Shaping an antibody against arginine–tRNA ligase

The starting design is an antibody Fv, a pair of heavy-chain and light-chain variable domains, set against helices and loops of arginine–tRNA ligase from Eubacteriales. Every structure and binding effect described here is predicted by computer, not measured.

The target, possibly a single domain of the enzyme: MKTPGKVKLFLLTEKEETDLIGMLAAFPEEIRTAALTYDPSRITRYAIDLASCFHKFYNAHRVNCEDHALRDARVVLCNCVRIVIQNALTVLSVTAPERM

The starting design: VH: DVQLQESGPSLVKPSQTLSLTCSVTGDSSTSGQVSWIRKFPGNRLEYMGYVNVAGDTNYNPSLKSRISITRDTSKNQYYLDLNSVTTEDTATYYCANQGYKYWGQGTLVTVSA VL: DIVLTQSPATLSVTPGNSVSLSCRASQSVYITVHWYQQKSHESPRLLIKYTKTLLSGIPSRFSGSGSGTDFTLSINSVETEDFGMYFCQQISELPLTFGGGTKLEIK

This is the structural model for those sequences.
């Protein structure tokens, strides 16, 4: 039976990939904790850490690799990282006072 | 630098549930993901299932609803339950990371009356 | 389920000679095949991922090739520590499946 082009996320098993997936999965709890503790610096630290994990992934692996199914999965991973970083920065810009 | 180790009973009676634990130590980068594989007498390997870092599971259809893979990430432990075993479930059971680079030593489980 | 057929079942070789082990898939798996070595009383050891990518620490005498349905593990100049079982695995479709293995033994 032919697969209709679904992305095979189970292929993302390298250390740098699983680290990123783990960080992405932690984002909702980081937002909740930052709100409960009135500590937006948690979101800043999270965004820096996520970007660091992404750089490790990018330096260690080729997104445009020979296996098209792995390539497609890696593209989804990269897009998720971009979206979460954008969301984190949006939260920070909403909470950052402009004075002086 | 990751170490995996299987533990549990070596003898299980037919119709009972086989329960195994995979304990993971070392590099925390593999935390939250484990696959279970078994090797039958005669050297046939069978993928049983996985739980990934996001908590999603996948099970081999050959095991249908008999299998359950769960985890306790605070203890870095992963659990295999296989219900309603028969003598055909006699095998060496391995846990491995989902990329299959790191494997436990394996534990032989015999199903016998 | 994708069936992987390994041949030969047993391969006898004198150390120093080269060998090739075959893995044939029942349908195309593109390049999504891993190779393992398993010695007596040990766990499987991943040698090659994605047909040809050698894992760190694996001797360069090991190499892999193929695509689609036909895959080969080659060992150039077999050494005594290479004897044991070899398995292929496809990771293209769930459930993941393994070949039946090839036993590499001393001639």
């Amino acid at each position: 039976m032919k697969t209709p082009g679904k992305v095979k996320l189970f292929l993302l098993t390298e250390k740098e990939e699983t680290d990123l997936i783990g960080m992405l999965a932690a984002f909702p709890e980081e937002i909740r904790t930052a709100a409960l503790t009135y500590d937006p610096s948690r979101i800043t630290r999270y965004a820096i850490d996520l970007a660091s994990c992404f750089h490790k992934f990018y330096n260690a692996h080729r997104v445009n690799c020979e296996d098209h199914a792995l390539r497609d999965a890696r593209v989804v991973l990269c897009n998720c990282v971009r979206i979460v970083i954008q969301n984190a920065l949006t939260v920070l810009s909403v909470t950052a006072p402009e004075r002086m | 630098d990751v170490q995996l180790q299987e533990s549990g009973p070596s003898l299980v009676k037919p119709s009972q549930t086989l329960s195994l634990t995979c304990s993971v130590t070392g590099d925390s980068s593999t935390s939250g993901q484990v696959s279970w594989i078994r090797k039958f007498p005669g050297n046939r390997l069978e993928y049983m299932g996985y739980v990934n870092v996001a908590g999603d599971t996948n099970y081999n259809p050959s095991l249908k609803s008999r299998i359950s893979i769960t985890r306790d990430t605070s203890k870095n432990q992963y659990y295999l339950d296989l219900n309603s075993v028969t003598t055909e479930d006699t095998a060496t059971y391995y846990c491995a990371n989902q990329g299959y680079k790191y494997w436990g030593q394996g534990t032989l489980v015999t199903v016998s009356a | 389920d994708i069936v992987l057929t390994q041949s030969p079942a047993t391969l006898s070789v004198t150390p120093g000679n080269s060998v090739s082990l075959s893995c044939r898939a029942s349908q195309s798996v593109y390049i999504t095949v891993h190779w393992y070595q398993q010695k007596s009383h040990e766990s499987p050891r991943l040698l090659i991922k994605y047909t040809k990518t050698l894992l760190s620490g694996i001797p360069s005498r090991f190499s892999g090739s193929g695509s689609g349905t036909d895959f080969t593990l080659s060992i150039n100049s077999v050494e005594t520590e290479d004897f044991g079982m070899y398995f292929c695995q496809q990771i293209s479709e769930l459930p993941l499946t393994f070949g039946g293995g090839t036993k590499l033994e001393i001639k």

Numbering runs sequentially along each chain, without an antibody scheme. Heavy-chain Tyr50 and light-chain Leu94 rest against target Phe10, and light-chain Ile91 against target Leu11. Light-chain Glu93, Lys49 and Lys52 form salt bridges with target Lys8, Glu14 and Glu66, respectively. Light-chain Tyr30, Ile31, Thr32 and Tyr50 gather around the target loop carrying Glu66 and Asp67, while heavy-chain Ser29 and Val53 lie along the target helix that includes Lys15 and Ile21. Each round modifies the best design so far, called the reference.

Round 1. If heavy-chain tyrosine 50 goes to valine and light-chain tyrosine 30 to glutamine, predicted binding goes down. The first tyrosine lies against target Phe10, and the second touches target Asp67 and hydrogen-bonds to the backbone of Glu66. The variant cannot be placed reliably, so its contacts are unknown. Lost aromatic surface is a plausible cause, but neither substitution can be blamed alone.

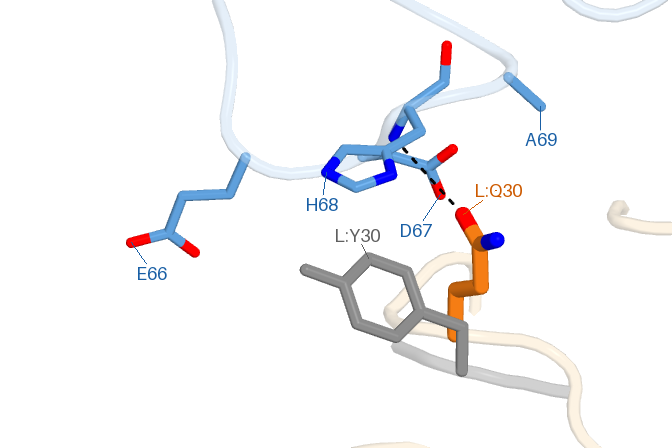
Light-chain tyrosine 30 to glutamine beside target Glu66, Asp67 and His68, with the old side chain gray, the new one orange and target residues blue. Only one of the repeated predictions is pictured each time, with dashes for its possible hydrogen bonds; the text counts only contacts that most of the models share.

Round 2. With heavy-chain serine 29 changed to threonine and heavy-chain glycine 99 to lysine, the binder is predicted to underperform the reference. The serine meets target Lys15, and the glycine just grazes target Thr13. No dependable pose emerges for the variant. Both substitutions add bulk, so either might crowd the interface.

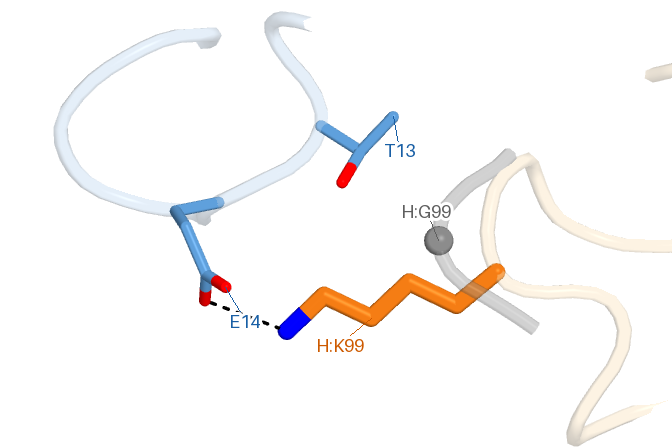
Heavy-chain glycine 99 to lysine, near target Thr13 and Glu14.

Round 3. Given light-chain lysine 49 to phenylalanine, expected binding is diminished. This framework lysine pairs with target Glu14. The variant's placement is uncertain, but an uncharged ring cannot keep a salt bridge and probably leaves the glutamate without a partner.

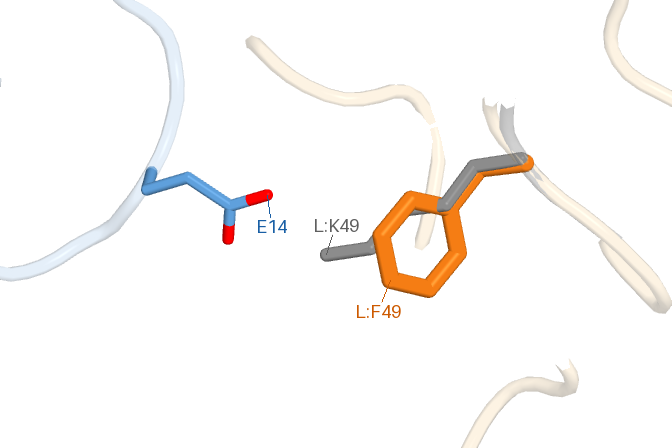
Light-chain lysine 49 to phenylalanine beside target Glu14, overlaid on the reference pose.

Round 4. Once heavy-chain glycine 99 is changed to arginine, the design becomes a weaker binder in the prediction. The glycine's faint contact with target Thr13 gives way to an unresolved pose. Both variants with a long, positive side chain here fare worse, which suggests limited room or a backbone that needs glycine's flexibility.

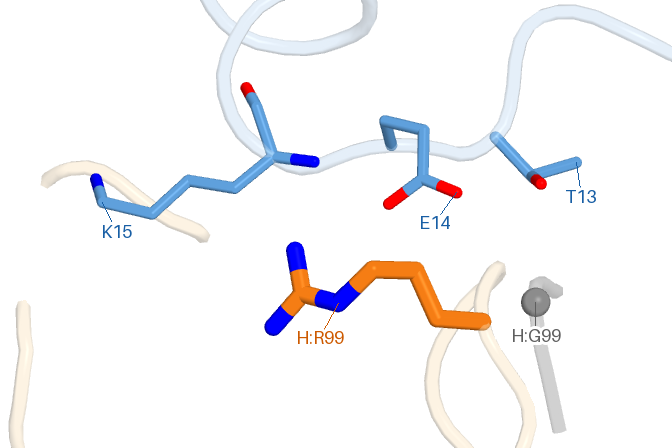
Heavy-chain glycine 99 to arginine, with target Thr13, Glu14 and Lys15.

Round 5. Light-chain tyrosine 50 to asparagine, together with light-chain isoleucine 91 to threonine, probably makes a worse binder, by the prediction. The tyrosine covers target Asp67 and Leu70, and the isoleucine meets target Leu11. Smaller, more polar residues would presumably cover those leucines less well, though there is no trustworthy pose and the two effects cannot be separated.

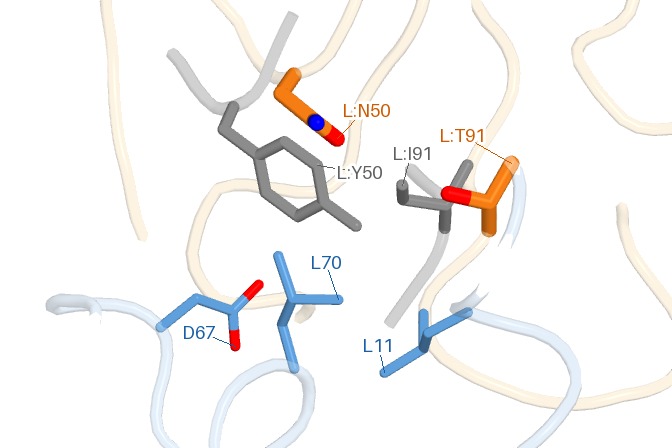
Light-chain tyrosine 50 to asparagine and isoleucine 91 to threonine, with target Leu11, Asp67 and Leu70.

Round 6. If light-chain glutamate 93 is changed to valine, computed binding falls. The glutamate offers a negative charge to target Lys8, which valine cannot do. Losing that salt bridge is the likely cost, although the new contacts cannot be read with confidence.

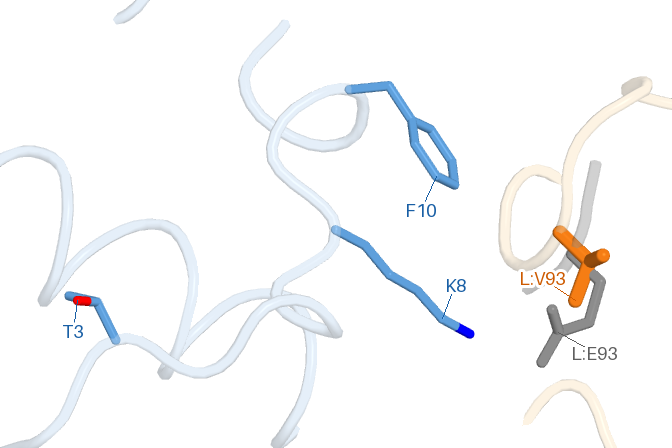
Light-chain glutamate 93 to valine, near target Thr3, Lys8 and Phe10.

Round 7. With light-chain lysine 49 changed to arginine and light-chain leucine 94 to phenylalanine, the modelled binder falls short of the reference. The original residues pair with target Glu14 and touch target Phe10, respectively, while the variant finds no clear position. Charge and hydrophobic character are preserved, so size or shape may be the trouble at either site.

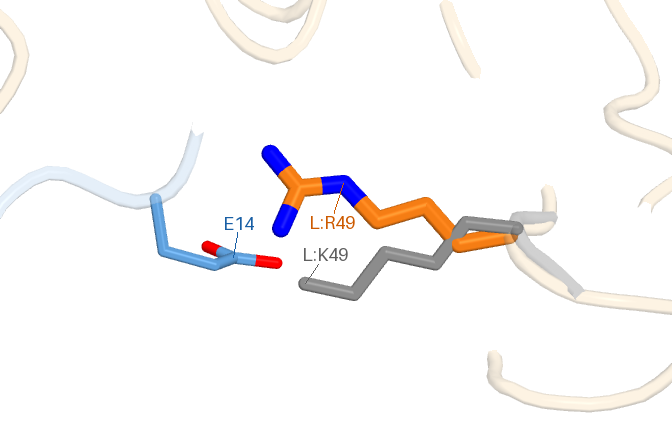
Light-chain lysine 49 to arginine beside target Glu14, overlaid on the reference pose.

Round 8. Given light-chain leucine 94 to lysine, binding is expected to weaken. Leucine gives target Phe10 a nonpolar neighbour, whereas lysine brings a charge that is costly to shield from water. That explanation rests on chemistry, since the variant has no reliable pose.

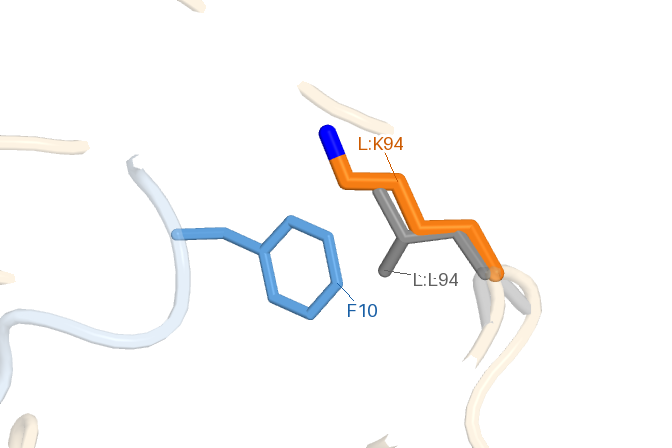
Light-chain leucine 94 to lysine beside target Phe10, overlaid on the reference pose.

Round 9. Once heavy-chain tyrosine 50 goes to proline, the predicted grip loosens. Proline removes the ring that meets target Phe10 and may also distort the backbone, and the resulting arrangement is unclear. Together with the valine variant in round 1, this suggests that the position needs a large side chain to reach the target.

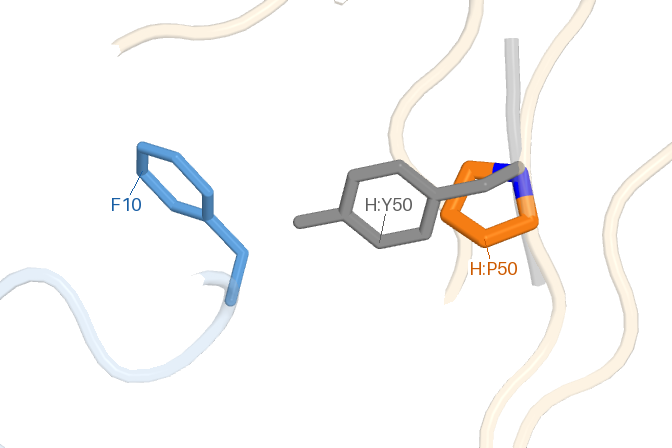
Heavy-chain tyrosine 50 to proline, next to target Phe10.

Round 10. Light-chain isoleucine 91 to valine is predicted to be a roughly neutral change. Isoleucine sits against target Leu11, while the shorter valine only brushes Phe10 and Leu11. The position seems to tolerate a slightly smaller hydrophobic residue. The starting design remains the reference.

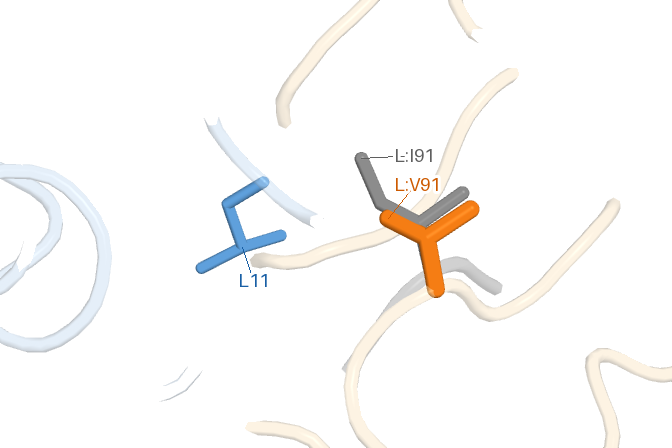
Light-chain isoleucine 91 to valine, next to target Leu11.

Round 11. If light-chain isoleucine 31 goes to threonine and light-chain lysine 52 to arginine, predicted binding rises sharply. Isoleucine merely leans on target Glu66 and Asp67, but threonine hydrogen-bonds to Asp67, and arginine keeps the salt bridge to Glu66. A hydroxyl plausibly suits this acidic loop better than a hydrocarbon does.

The wider interface shifts too. The backbone of light-chain Thr32 gains a hydrogen bond to target Asp67, and heavy-chain Gly99 bonds backbone to backbone with target Thr13. Heavy-chain Gln98 gives up a hydrogen bond to the target's Phe10 backbone and a contact with Thr13, settling against target Lys15, which heavy-chain Ser29 no longer touches. The gain belongs to the pair of substitutions, and both enter the new reference.

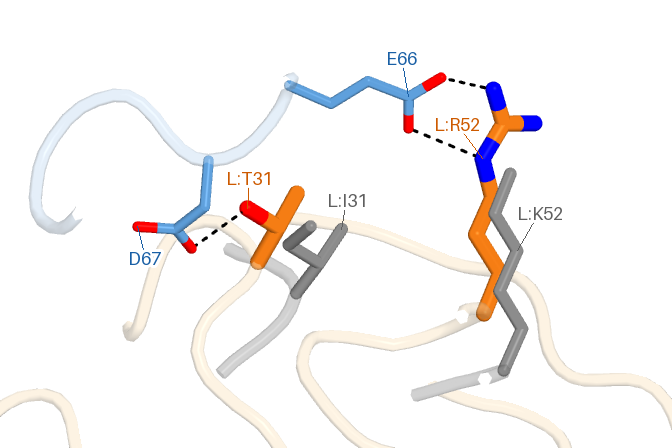
Light-chain isoleucine 31 to threonine and lysine 52 to arginine, with target Glu66 and Asp67.

Round 12. With heavy-chain glutamine 98 changed to tyrosine, the binder is predicted to trail the reference. Both side chains lie against target Lys15, so the contacts do not explain the drop. Glutamine stays.

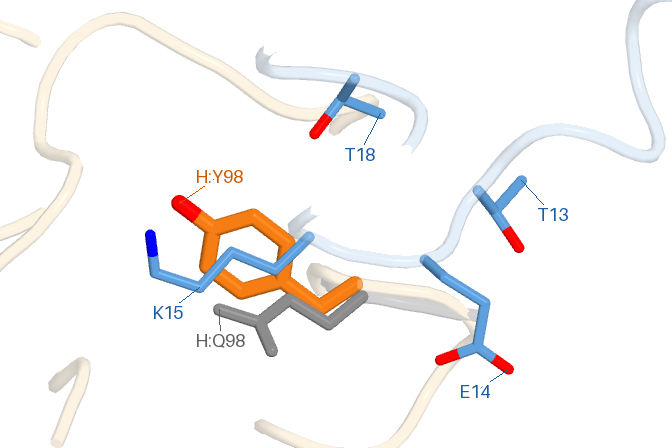
Heavy-chain glutamine 98 to tyrosine, among target Thr13, Glu14, Lys15 and Thr18.

Round 13. Given heavy-chain alanine 54 to leucine, expected binding is greatly improved. Alanine makes no consistent contact, but leucine reaches target Ile21, which heavy-chain Val53 also touches. The longer side chain probably buries more of this hydrophobic spot on the helix. The substitution joins the reference.

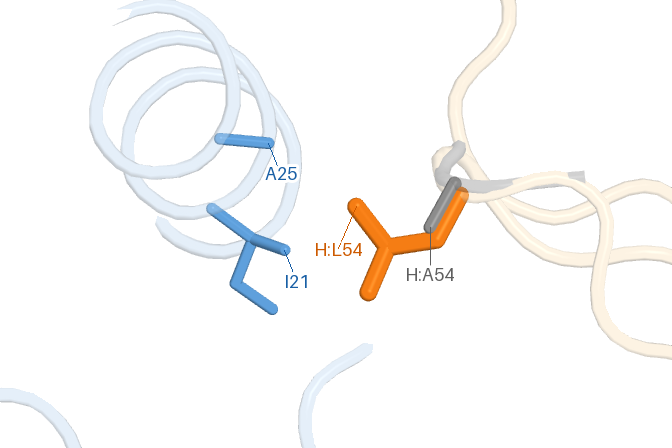
Heavy-chain alanine 54 to leucine, near target Ile21 and Ala25.

Round 14. Once light-chain tyrosine 30 is changed to glycine, modelled binding is neither clearly tighter nor weaker. In the current reference the tyrosine rests on target His68. Glycine loses that contact, and a hydrogen bond from light-chain Thr32 to target Asp67 also disappears. These interactions apparently add little, or their loss is offset in some unseen way. The reference is unchanged.

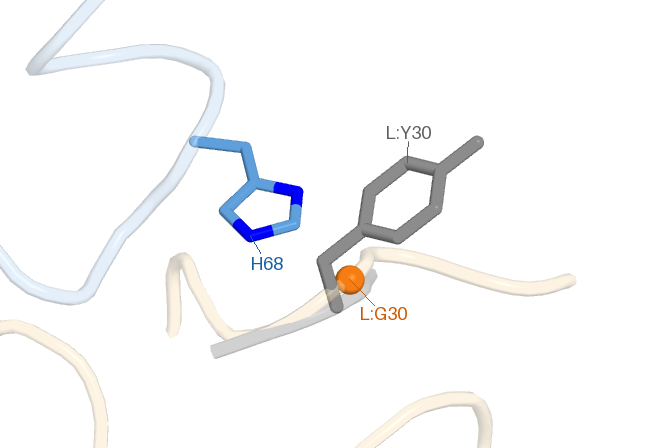
Light-chain tyrosine 30 to glycine, beside target His68.

Round 15. Light-chain tyrosine 30 to glycine, combined with light-chain arginine 52 back to lysine, comes out as about neutral in the prediction. The same contacts vanish as in round 14, and lysine keeps the salt bridge to target Glu66. Either positive residue seems to serve here. That hints that light-chain Thr31 drives the gain in round 11, although it is never tested alone. Neither substitution is kept.

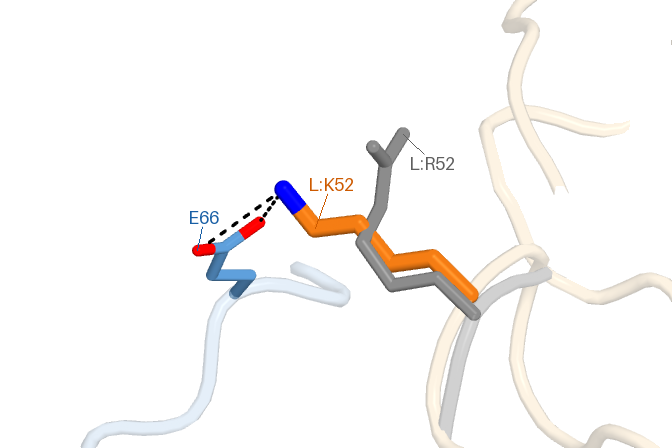
Light-chain arginine 52 to lysine, beside target Glu66.

The best design is the one from round 13, carrying light-chain isoleucine 31 to threonine, light-chain lysine 52 to arginine and heavy-chain alanine 54 to leucine. It is predicted to bind far better than the start, with a confidently modelled interface.

The final design: VH: DVQLQESGPSLVKPSQTLSLTCSVTGDSSTSGQVSWIRKFPGNRLEYMGYVNVLGDTNYNPSLKSRISITRDTSKNQYYLDLNSVTTEDTATYYCANQGYKYWGQGTLVTVSA VL: DIVLTQSPATLSVTPGNSVSLSCRASQSVYTTVHWYQQKSHESPRLLIKYTRTLLSGIPSRFSGSGSGTDFTLSINSVETEDFGMYFCQQISELPLTFGGGTKLEIK

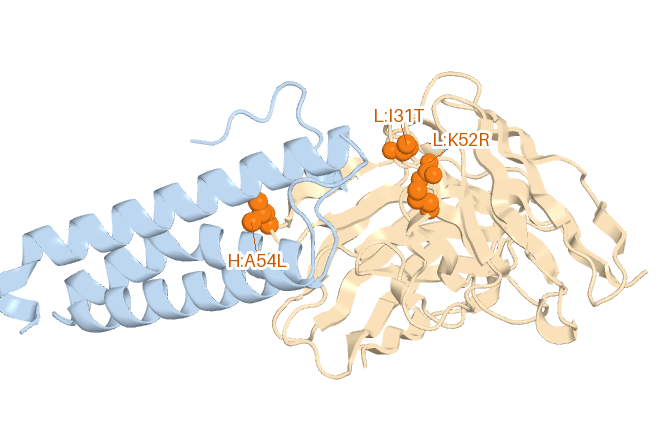
The whole final complex, with the target pale blue, the binder pale orange and the side chains that differ from the start as orange spheres.

For this target, the predictions favor nonpolar cover over its hydrophobic residues: heavy-chain Tyr50 and light-chain Leu94 on target Phe10, light-chain isoleucine or valine at 91 near target Leu11, light-chain Tyr50 on target Leu70, and heavy-chain Val53 and Leu54 on target Ile21. They also favor opposite charges, with light-chain Glu93 facing target Lys8, light-chain Lys49 facing target Glu14, and lysine or arginine at light-chain 52 facing target Glu66. Target Asp67 appears to suit small hydrogen-bonding partners such as light-chain Thr31, while light-chain Tyr30 looks dispensable in the final design.

The predictions disfavor trading the salt bridges to target Lys8 or Glu14 for hydrophobic residues, putting lysine at light-chain 94, or removing the ring at heavy-chain 50. In the heavy-chain loop near target Thr13 and Lys15, they prefer Gln98 and Gly99 to the bulkier replacements tried. The one place where a longer side chain clearly pays on its own is heavy-chain 54, where a short residue has a hydrophobic partner just out of reach.